# Designing a minibinder against MraZ

How can a small protein grip a surface where oily side chains lie among charged ones? This site on the bacterial transcriptional regulator MraZ mixes both, and a binder must cover the nonpolar patches while finding partners for the polar groups it takes out of water.

The target sequence is: MFVGTFEHSLDDKGRVVLPSTFRSYVADRGFLSKLDGCLGLWTPEEFETVASLLRDRVREGQVSSDALRVFAADAAEVRPDSQGRISIPQRLRDFAGFERDLIVNGRLDRIEIWSVDRWNDVATTADQNLADAVVDLGI

The starting binder, 91 residues long, is: SEREKAEELLKRMKELLEVVKKSDSEEAEEAAELAKAFIQYLEGILSKNYSESTMEKRLKLIKLFFKRDKEFFKEFEGKEEYKELVEELEQ

Co-folded model of the target and the binder:
């Protein structure tokens, strides 16, 4: 179930074990994308559908083409290894401010990966900011 | 219309939630939280003036999310409310 909050750690090679509840959905492959302050993890079909929504909203002038580029072109395909670990590219770790301790948070519409520090900083206001971010991205 | 489909899904999900709430099992507690998340998502998209095309894509995402997590409703697969929800998702 893509609902819940899990504490995990990044290893020395930039890998994090996915919670067992999320592994079946991205067992073959998934996509990491930049979101507001965190990373999103998507199935391939979810990623394509969200990208299609963003393309429509760019065409309609409601979302900037830069937001589409950040979401789609800066995304990284990931494939879990035999131990259920995904490698997070350095550029995405830098963007999200990852150190060792991570939060993997399941929402209905996506999996998010946060640094613990950022997660703690936004937890109280996250419900409102998250709703606003979803509206802004059109997802 | 796609908006009408979203409204019907919201109604069906609320009806399923009421059935799920009657069970005291730990599995039912997880199912209730999932149903509430679907309700919140559907209410969110219905609060916007999306075009029919955008609404159609939003409903495609809801179908993907349900397929991903439907096993959490396994205890309730025999309930009429679940069957009606699935029927609506597949139309």
């Amino acid at each position: 179930m893509f609902v819940g909050t899990f504490e995990h750690s990044l290893d020395d090679k930039g890998r994090v074990v996915l919670p067992s509840t999320f592994r079946s959905y991205v067992a073959d492959r998934g996509f990491l994308s930049k979101l507001d302050g965190c990373l999103g993890l998507w199935t391939p079909e979810e990623f394509e559908t969200v990208a299609s929504l963003l393309r429509d909203r760019v065409r309609e002038g409601q979302v900037s083409s830069d937001a589409l580029r950040v979401f789609a072109a800066d995304a990284a395909e990931v494939r879990p290894d035999s131990q259920g670990r995904i490698s997070i590219p350095q550029r995405l770790r830098d963007f999200a401010g990852f150190e060792r301790d991570l939060i993997v948070n399941g929402r209905l519409d996506r999996i998010e990966i946060w640094s613990v520090d950022r997660w703690n900083d936004v937890a109280t206001t996250a419900d409102q900011n998250l709703a606003d971010a979803v509206v802004d991205l059109g997802i | 219309s796609e908006r009408e489909k979203a409204e019907e899904l919201l109604k069906r999900m609320k009806e399923l939630l009421e059935v799920v709430k009657k069970s005291d099992s730990e599995e039912a507690e997880e199912a209730a939280e999932l149903a509430k998340a679907f309700i919140q998502y559907l209410e969110g998209i219905l609060s916007k003036n999306y075009s029919e095309s955008t609404m159609e894509k939003r409903l495609k995402l809801i179908k993907l999310f349900f397929k991903r997590d439907k096993e959490f409703f396994k205890e309730f697969e025999g309930k009429e409310e679940y069957k009606e929800l699935v029927e609506e998702l597949e139309q």

Every structure and effect on binding here comes from computation rather than experiment. Each candidate carries replacements in the binder and is compared with the parent, the best design so far, which changes only when a candidate improves on it.

## Isoleucine in place of Leu34

Does isoleucine in place of Leu34 reduce the binder's affinity? Yes, predicted affinity seems to decrease. Leu34, in helix 2, rests against the target's Met1. Isoleucine branches closer to the backbone and may fit less well, although the candidate has no reliable pose to confirm this.

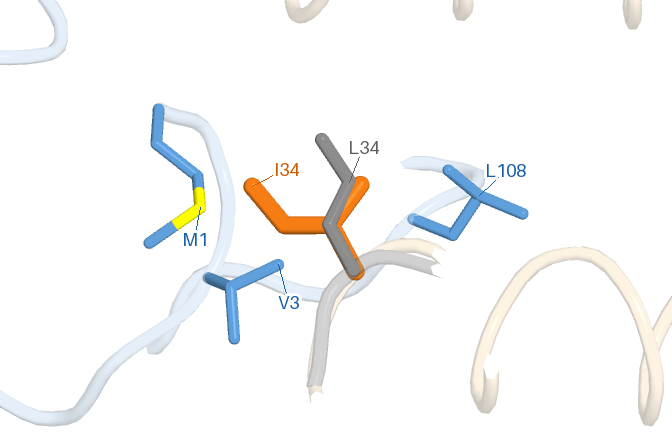
Isoleucine (orange) in place of Leu34 (gray), overlaid on the parent's pose, with target Met1, Val3 and Leu108 in blue. Throughout, dashed lines are the polar contacts of just the one model drawn; the text follows the consensus of the predictions, so the two can differ.

## Valine in place of Ala37, glutamine in place of Leu61

If the parent acquires valine in place of Ala37 and glutamine in place of Leu61, which way does binding move? Downward, the prediction suggests. Ala37 only grazes target Leu108, while Leu61, in helix 3, covers target Thr49 and Val50. A polar amide may suit that patch poorly, but the new pose is uncertain and either replacement could be responsible.

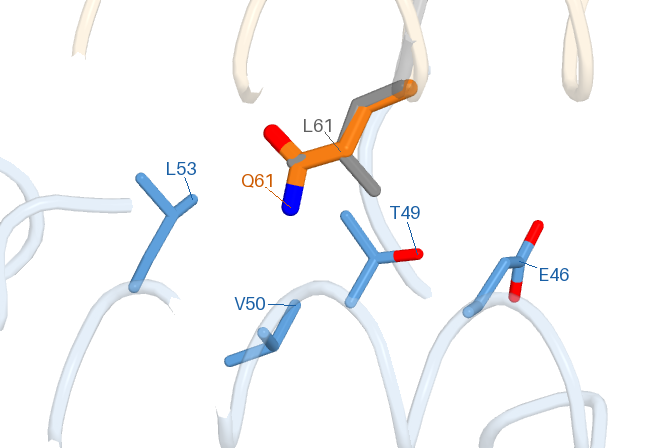
Glutamine in place of Leu61, overlaid near target Thr49 and Val50.

## Alanine in place of Leu64

Does alanine in place of Leu64 weaken or strengthen the association? It is predicted to weaken it. Leu64, in helix 3, lies along target Glu45 and Glu46, whose carbon stems offer nonpolar surface. Alanine is probably too short to cover them, though its contacts remain unresolved.

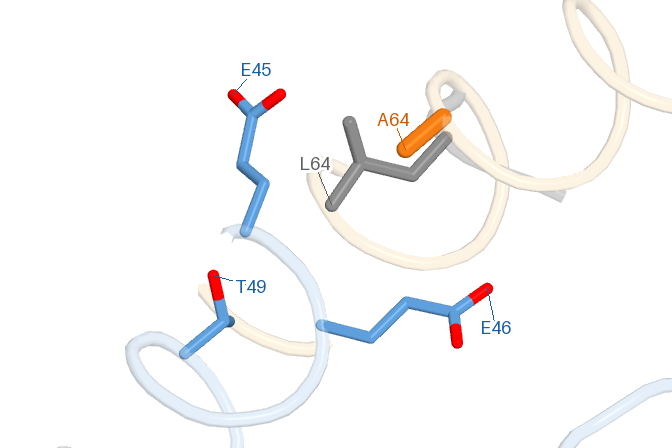
Alanine in place of Leu64, overlaid near target Glu45, Glu46 and Thr49.

## Proline in place of Leu34, glutamate in place of Arg68

Do proline in place of Leu34 and glutamate in place of Arg68 impair binding? Yes, modelled binding is impaired, and no dependable pose emerges. Arg68, in helix 3, meets target Phe2 and Tyr25, forms a salt bridge with target Glu46 and hydrogen-bonds to the backbone of target Leu108. Reversing its charge plausibly brings repulsion, while proline may distort helix 2 beside target Met1.

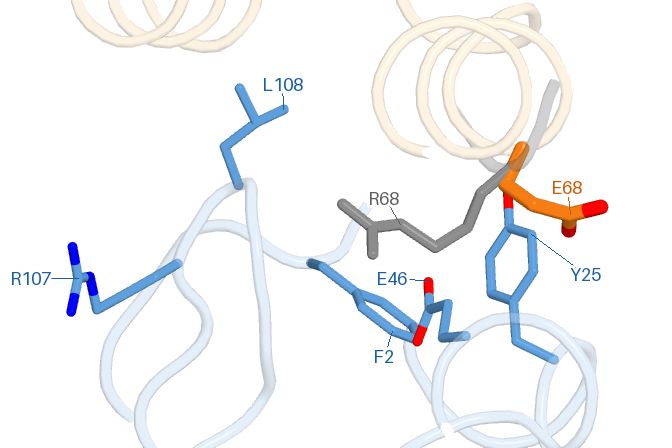
Glutamate in place of Arg68, overlaid near target Phe2, Tyr25 and Glu46.

## Methionine in place of Lys57, serine in place of Phe72

Could methionine in place of Lys57 and serine in place of Phe72 weaken the interaction? Yes, they are expected to. In helix 3, Lys57 hydrogen-bonds to target Ser52 and pairs with target Asp56, while Phe72 covers target Met1. The candidate cannot be placed reliably, but losing either the charge or the ring could matter.

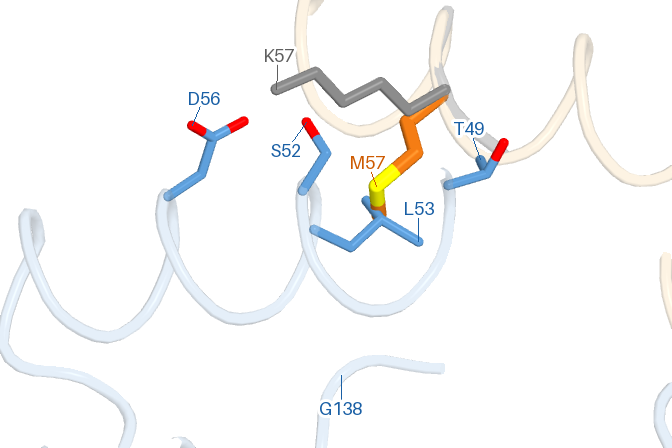
Methionine in place of Lys57, overlaid near target Ser52, Leu53 and Asp56.

## Glycine in place of Phe38, isoleucine in place of Leu61

How do glycine in place of Phe38 and isoleucine in place of Leu61 affect the thermodynamic favourability of binding? It is computed to go down, and the pose is uncertain. Glycine removes the ring that meets target Leu108 and may loosen helix 2. Isoleucine reshapes the side chain facing target Thr49 and Val50, so the cause may be shared.

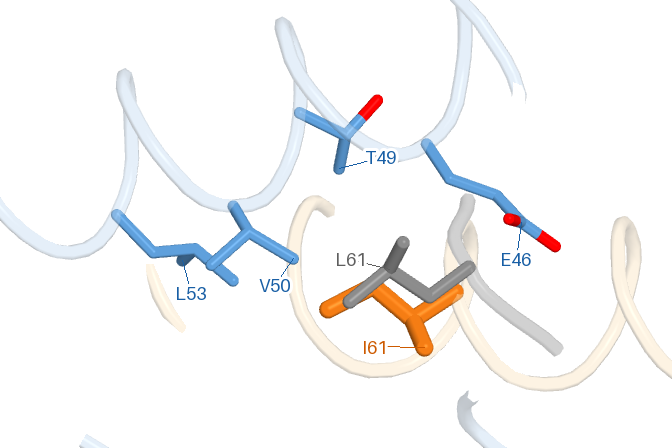
Isoleucine in place of Leu61, with target Thr49, Val50 and Leu53.

## Glutamine in place of Lys57

Does glutamine in place of Lys57 reduce affinity? Yes, it seems to fall in the prediction. Lysine lays its carbon chain against target Leu53 and offers its charge to target Asp56. Glutamine can hydrogen-bond but cannot form a salt bridge, which suggests that the charge matters, though no trustworthy pose is available.

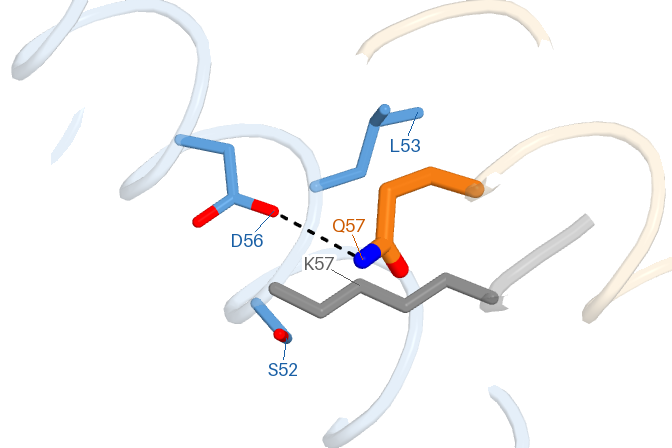
Glutamine in place of Lys57, with target Ser52, Leu53 and Asp56.

## Glutamine in place of Glu30, glycine in place of Arg68

Suppose the parent takes glutamine in place of Glu30 and glycine in place of Arg68: where does binding go? Most likely downward, by the prediction. Glu30, in helix 2, only brushes target Met1, whereas Arg68 links target Phe2, Tyr25, Glu46 and Leu108. Losing arginine is the likelier cause, but it is not isolated and the new contacts are unknown.

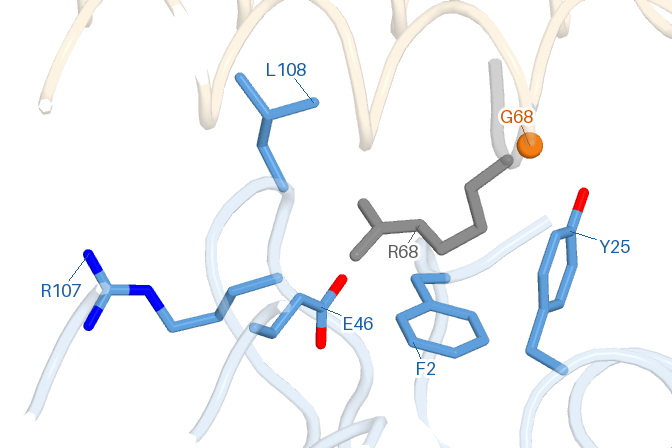
Glycine in place of Arg68, overlaid near target Phe2, Tyr25 and Glu46.

## Valine in place of Phe38, tyrosine in place of Phe65

Do valine in place of Phe38 and tyrosine in place of Phe65 weaken or strengthen the association? They weaken the modelled association and leave its geometry unclear. Both original rings touch target Leu108, and Phe65, in helix 3, also meets target Glu46 and Asp109. Valine may fall short, and tyrosine's hydroxyl may be hard to accommodate.

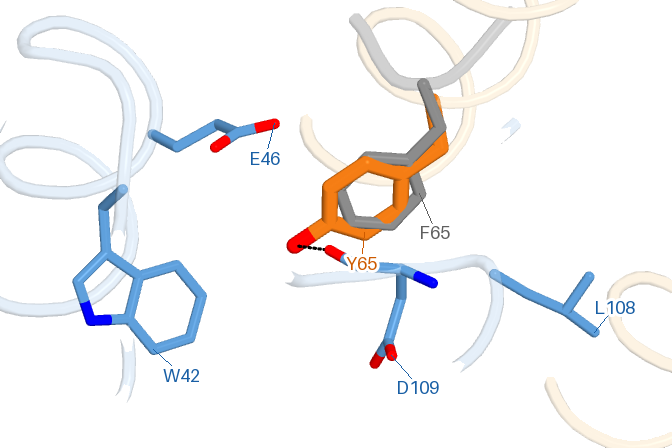
Tyrosine in place of Phe65, with target Trp42, Glu46, Leu108 and Asp109.

## Glutamine in place of Arg58

Does glutamine in place of Arg58 impair binding? No, it improves predicted binding, and this candidate becomes the parent. Arg58, in helix 3, hydrogen-bonds to the backbone of Gly138 and Ile139 at the target's tail, whereas glutamine settles against target Leu53. The binder also gains hydrogen bonds from Ser51 to target Glu60 and from Ser53 to target Asp56. The shorter, neutral side chain may let this region sit closer to the target's helix.

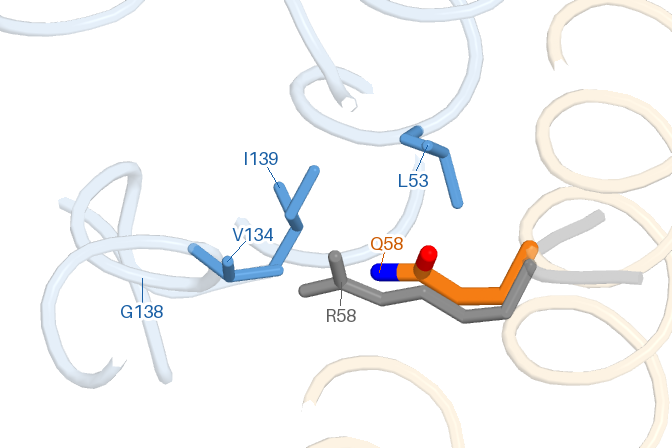
Glutamine in place of Arg58, with target Leu53, Gly138 and Ile139.

## Valine in place of Ile62, glutamate in place of Asp69

Could valine in place of Ile62 and glutamate in place of Asp69 weaken the interaction? Unlikely; they are predicted to strengthen it greatly, and both carry forward. In the parent, Asp69 of helix 3 only skims the target. Glutamate, one carbon longer, rests on target Met1 and hydrogen-bonds to target Tyr25 and the backbone of target Phe2. Binder Thr54 also gains contact with target Arg57. Extra reach is a plausible explanation, although position 62, without steady contact before or after, could help indirectly.

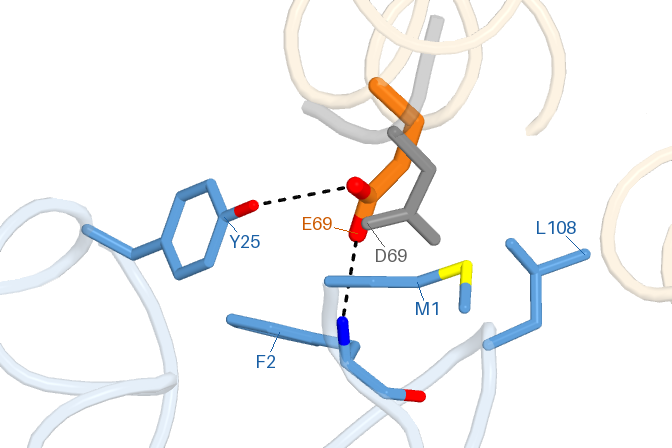
Glutamate in place of Asp69, with target Met1, Phe2 and Tyr25.

## Phenylalanine in place of Leu61, tyrosine in place of Phe65

How does the favourability of binding respond to phenylalanine in place of Leu61 and tyrosine in place of Phe65? It drops sharply in the calculation. Position 61 trades target Glu46 and Val50 for target Leu53, and position 65 also leaves Glu46. Binder Tyr50 and Thr54 lose target Arg57, suggesting that the added bulk disturbs the seating of helix 3.

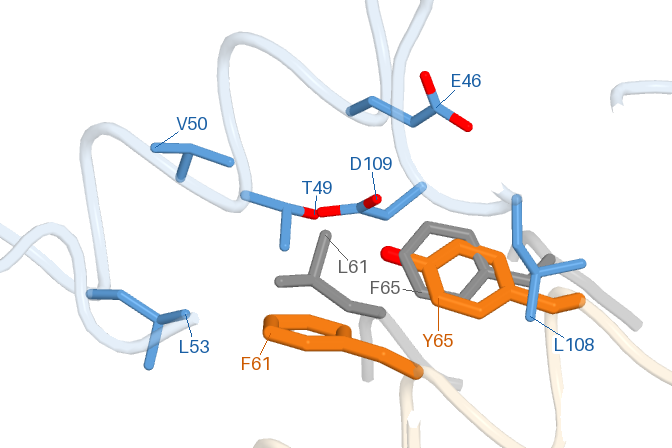
Phenylalanine in place of Leu61 and tyrosine in place of Phe65, with target Glu46, Val50, Leu53 and Leu108.

## Arginine in place of Leu64, leucine in place of Arg68

Do arginine in place of Leu64 and leucine in place of Arg68 reduce affinity? Yes, predicted affinity falls steeply, with no credible pose. Leucine cannot reproduce the bonds from Arg68 to target Glu46 and the target's Leu108 backbone. An arginine one turn away apparently fails to compensate, even though it replaces a leucine facing target Glu45 and Glu46.

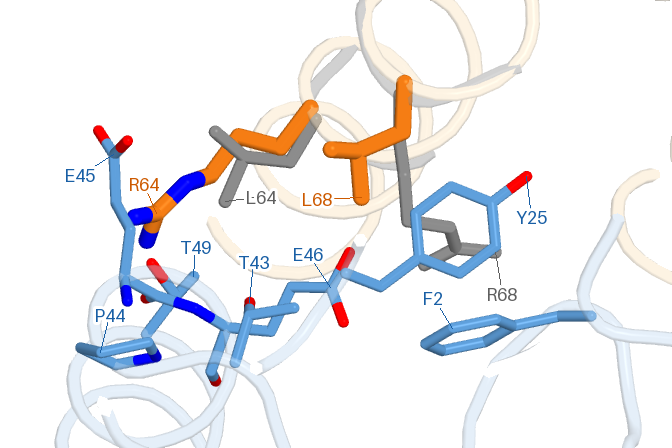
Arginine in place of Leu64 and leucine in place of Arg68, overlaid near target Tyr25, Glu45 and Glu46.

## Lysine in place of Tyr41

If the parent gains lysine in place of Tyr41, which way does binding move? Far downward, the model suggests. Tyr41, in helix 2, lies against target Asp109. Lysine forms a salt bridge there, touches target Leu108 and hydrogen-bonds to the backbone of target Gly138. However, binder Leu34 slips from target Met1 to Phe2, and binder Arg68 loses that Phe2 contact. The new polar bonds may not repay the disturbed packing and the cost of stripping water from a charge.

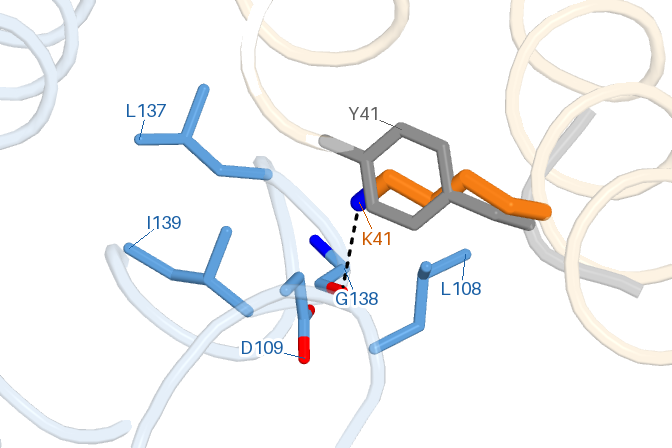
Lysine in place of Tyr41, with target Leu108, Asp109 and Gly138.

## Methionine in place of Leu34, glutamate in place of Tyr50

Do methionine in place of Leu34 and glutamate in place of Tyr50 weaken or strengthen the association? They are predicted to weaken it greatly. Position 34 moves from target Met1 to Phe2, and loop position 50 exchanges packing against target Arg57 for a salt bridge. Binder Ser53 and Thr54 lose their hydrogen bonds to target Asp56 and Glu60, losses that may outweigh the new charge pair.

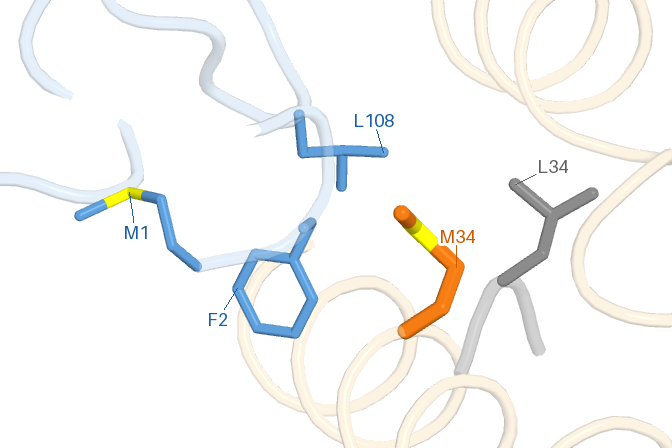
Methionine in place of Leu34, with target Met1, Phe2 and Leu108.

## Serine in place of Tyr50, tyrosine in place of Glu69

Do serine in place of Tyr50 and tyrosine in place of Glu69 impair binding? Yes, computed binding suffers. Serine loses hold of target Arg57. Tyr69 reaches the target's Val3, Leu108 and Arg107 backbone, but gives up glutamate's bonds to target Phe2 and Tyr25. The binder shifts and loses hydrogen bonds to target Asp56 and Glu60, so the cost is probably spread across the interface.

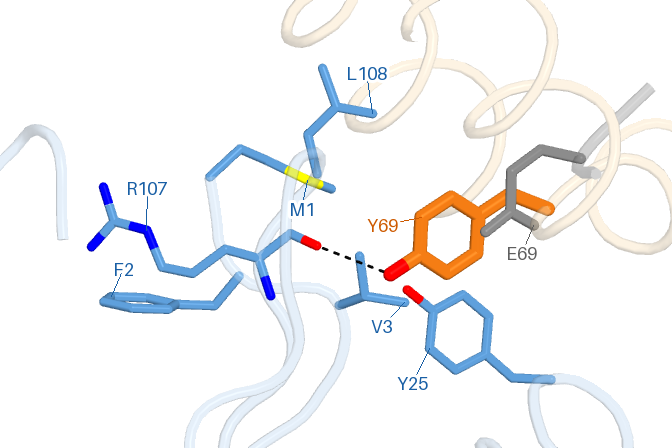
Tyrosine in place of Glu69, with target Phe2, Val3, Tyr25 and Arg107.

## Leucine in place of Phe38, glycine in place of Lys48

Could leucine in place of Phe38 and glycine in place of Lys48 weaken the interaction? Yes, a large weakening is expected. Leucine fails to keep the ring's contact with target Leu108, the pose moves, and binder Leu34 and Tyr41 lose target Met1 and Asp109. Loop position 48 makes no lasting contact either way, though glycine's flexibility could contribute.

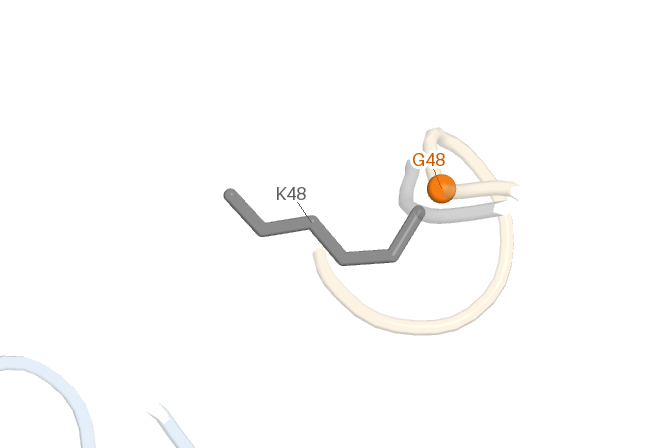
Glycine in place of Lys48, with the parent overlaid on the new pose and no target residue close enough to draw.

## Valine in place of Ala37

What does valine in place of Ala37 alone do to the favourability of binding? It goes far down in the prediction. Both side chains sit against target Leu108, but with valine, binder Leu34 leaves target Met1, binder Arg68 leaves target Phe2 and binder Thr54 leaves target Arg57. This spot on helix 2 appears too tight for a branched residue.

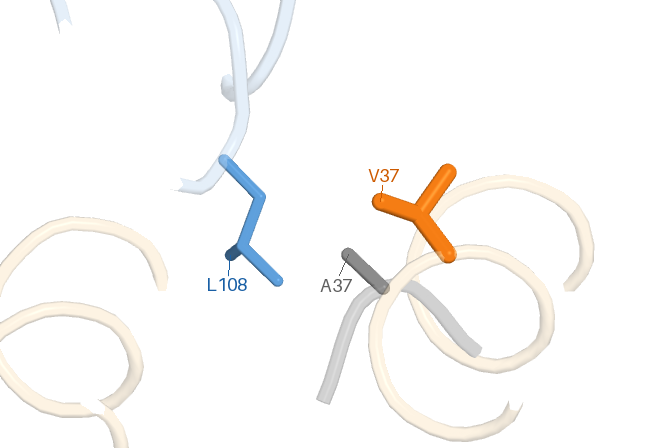
Valine in place of Ala37, with target Leu108.

## Glutamate in place of Asn49, serine in place of Thr54

Do glutamate in place of Asn49 and serine in place of Thr54 reduce affinity? No, predicted affinity seems to increase, and both are kept. Loop residue Asn49 has no steady partner, whereas Glu49 hydrogen-bonds through its backbone to target Arg57. Ser54, in helix 3, keeps threonine's bond to target Glu60 but sheds its packing against target Leu53 and Arg57. The loop may settle more comfortably, though the contacts do not reveal which replacement helps.

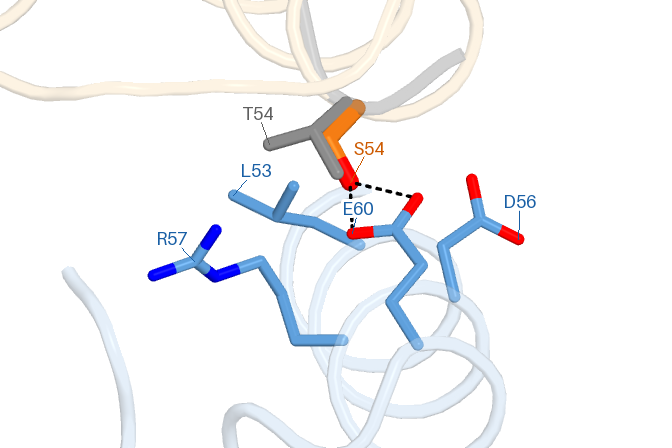
Serine in place of Thr54, with target Leu53, Arg57 and Glu60.

## What does MraZ want from a binder?

The best design overall carries Glu49, Ser54, Gln58, Val62 and Glu69, and is predicted to bind far better than the start, with a confidently modelled interface.

Its sequence is: SEREKAEELLKRMKELLEVVKKSDSEEAEEAAELAKAFIQYLEGILSKEYSESSMEKQLKLVKLFFKREKEFFKEFEGKEEYKELVEELEQ

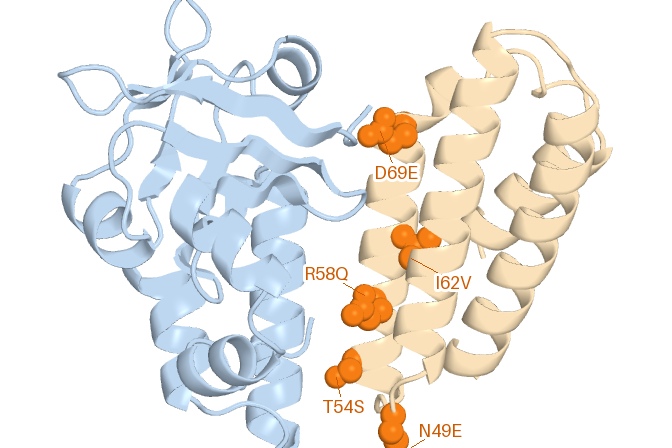
The final complex, with the target pale blue, the binder pale orange and side chains that differ from the start as orange spheres.

The predictions favor closely fitted nonpolar packing. A small Ala37 and aromatic Phe38, Tyr41 and Phe65 on the binder surround target Leu108. Binder Leu34 and Phe72 cover target Met1, while binder Leu61 and Leu64 lie along the target's helix.

Around that packing, they favor positive side chains at binder positions 57 and 68, facing target Asp56 and Glu46, and a glutamate at 69 that reaches target Tyr25 and the target's Phe2 backbone. They also favor neutral glutamine over arginine at binder position 58, with nearby serines hydrogen-bonding to target Asp56 and Glu60.

The predictions discourage extra bulk at binder position 37, isoleucine at 34, trimming the large nonpolar side chains, and trading aromatic packing for a salt bridge. Many of these preferences rest on paired replacements, so they are firmest where a position changes alone.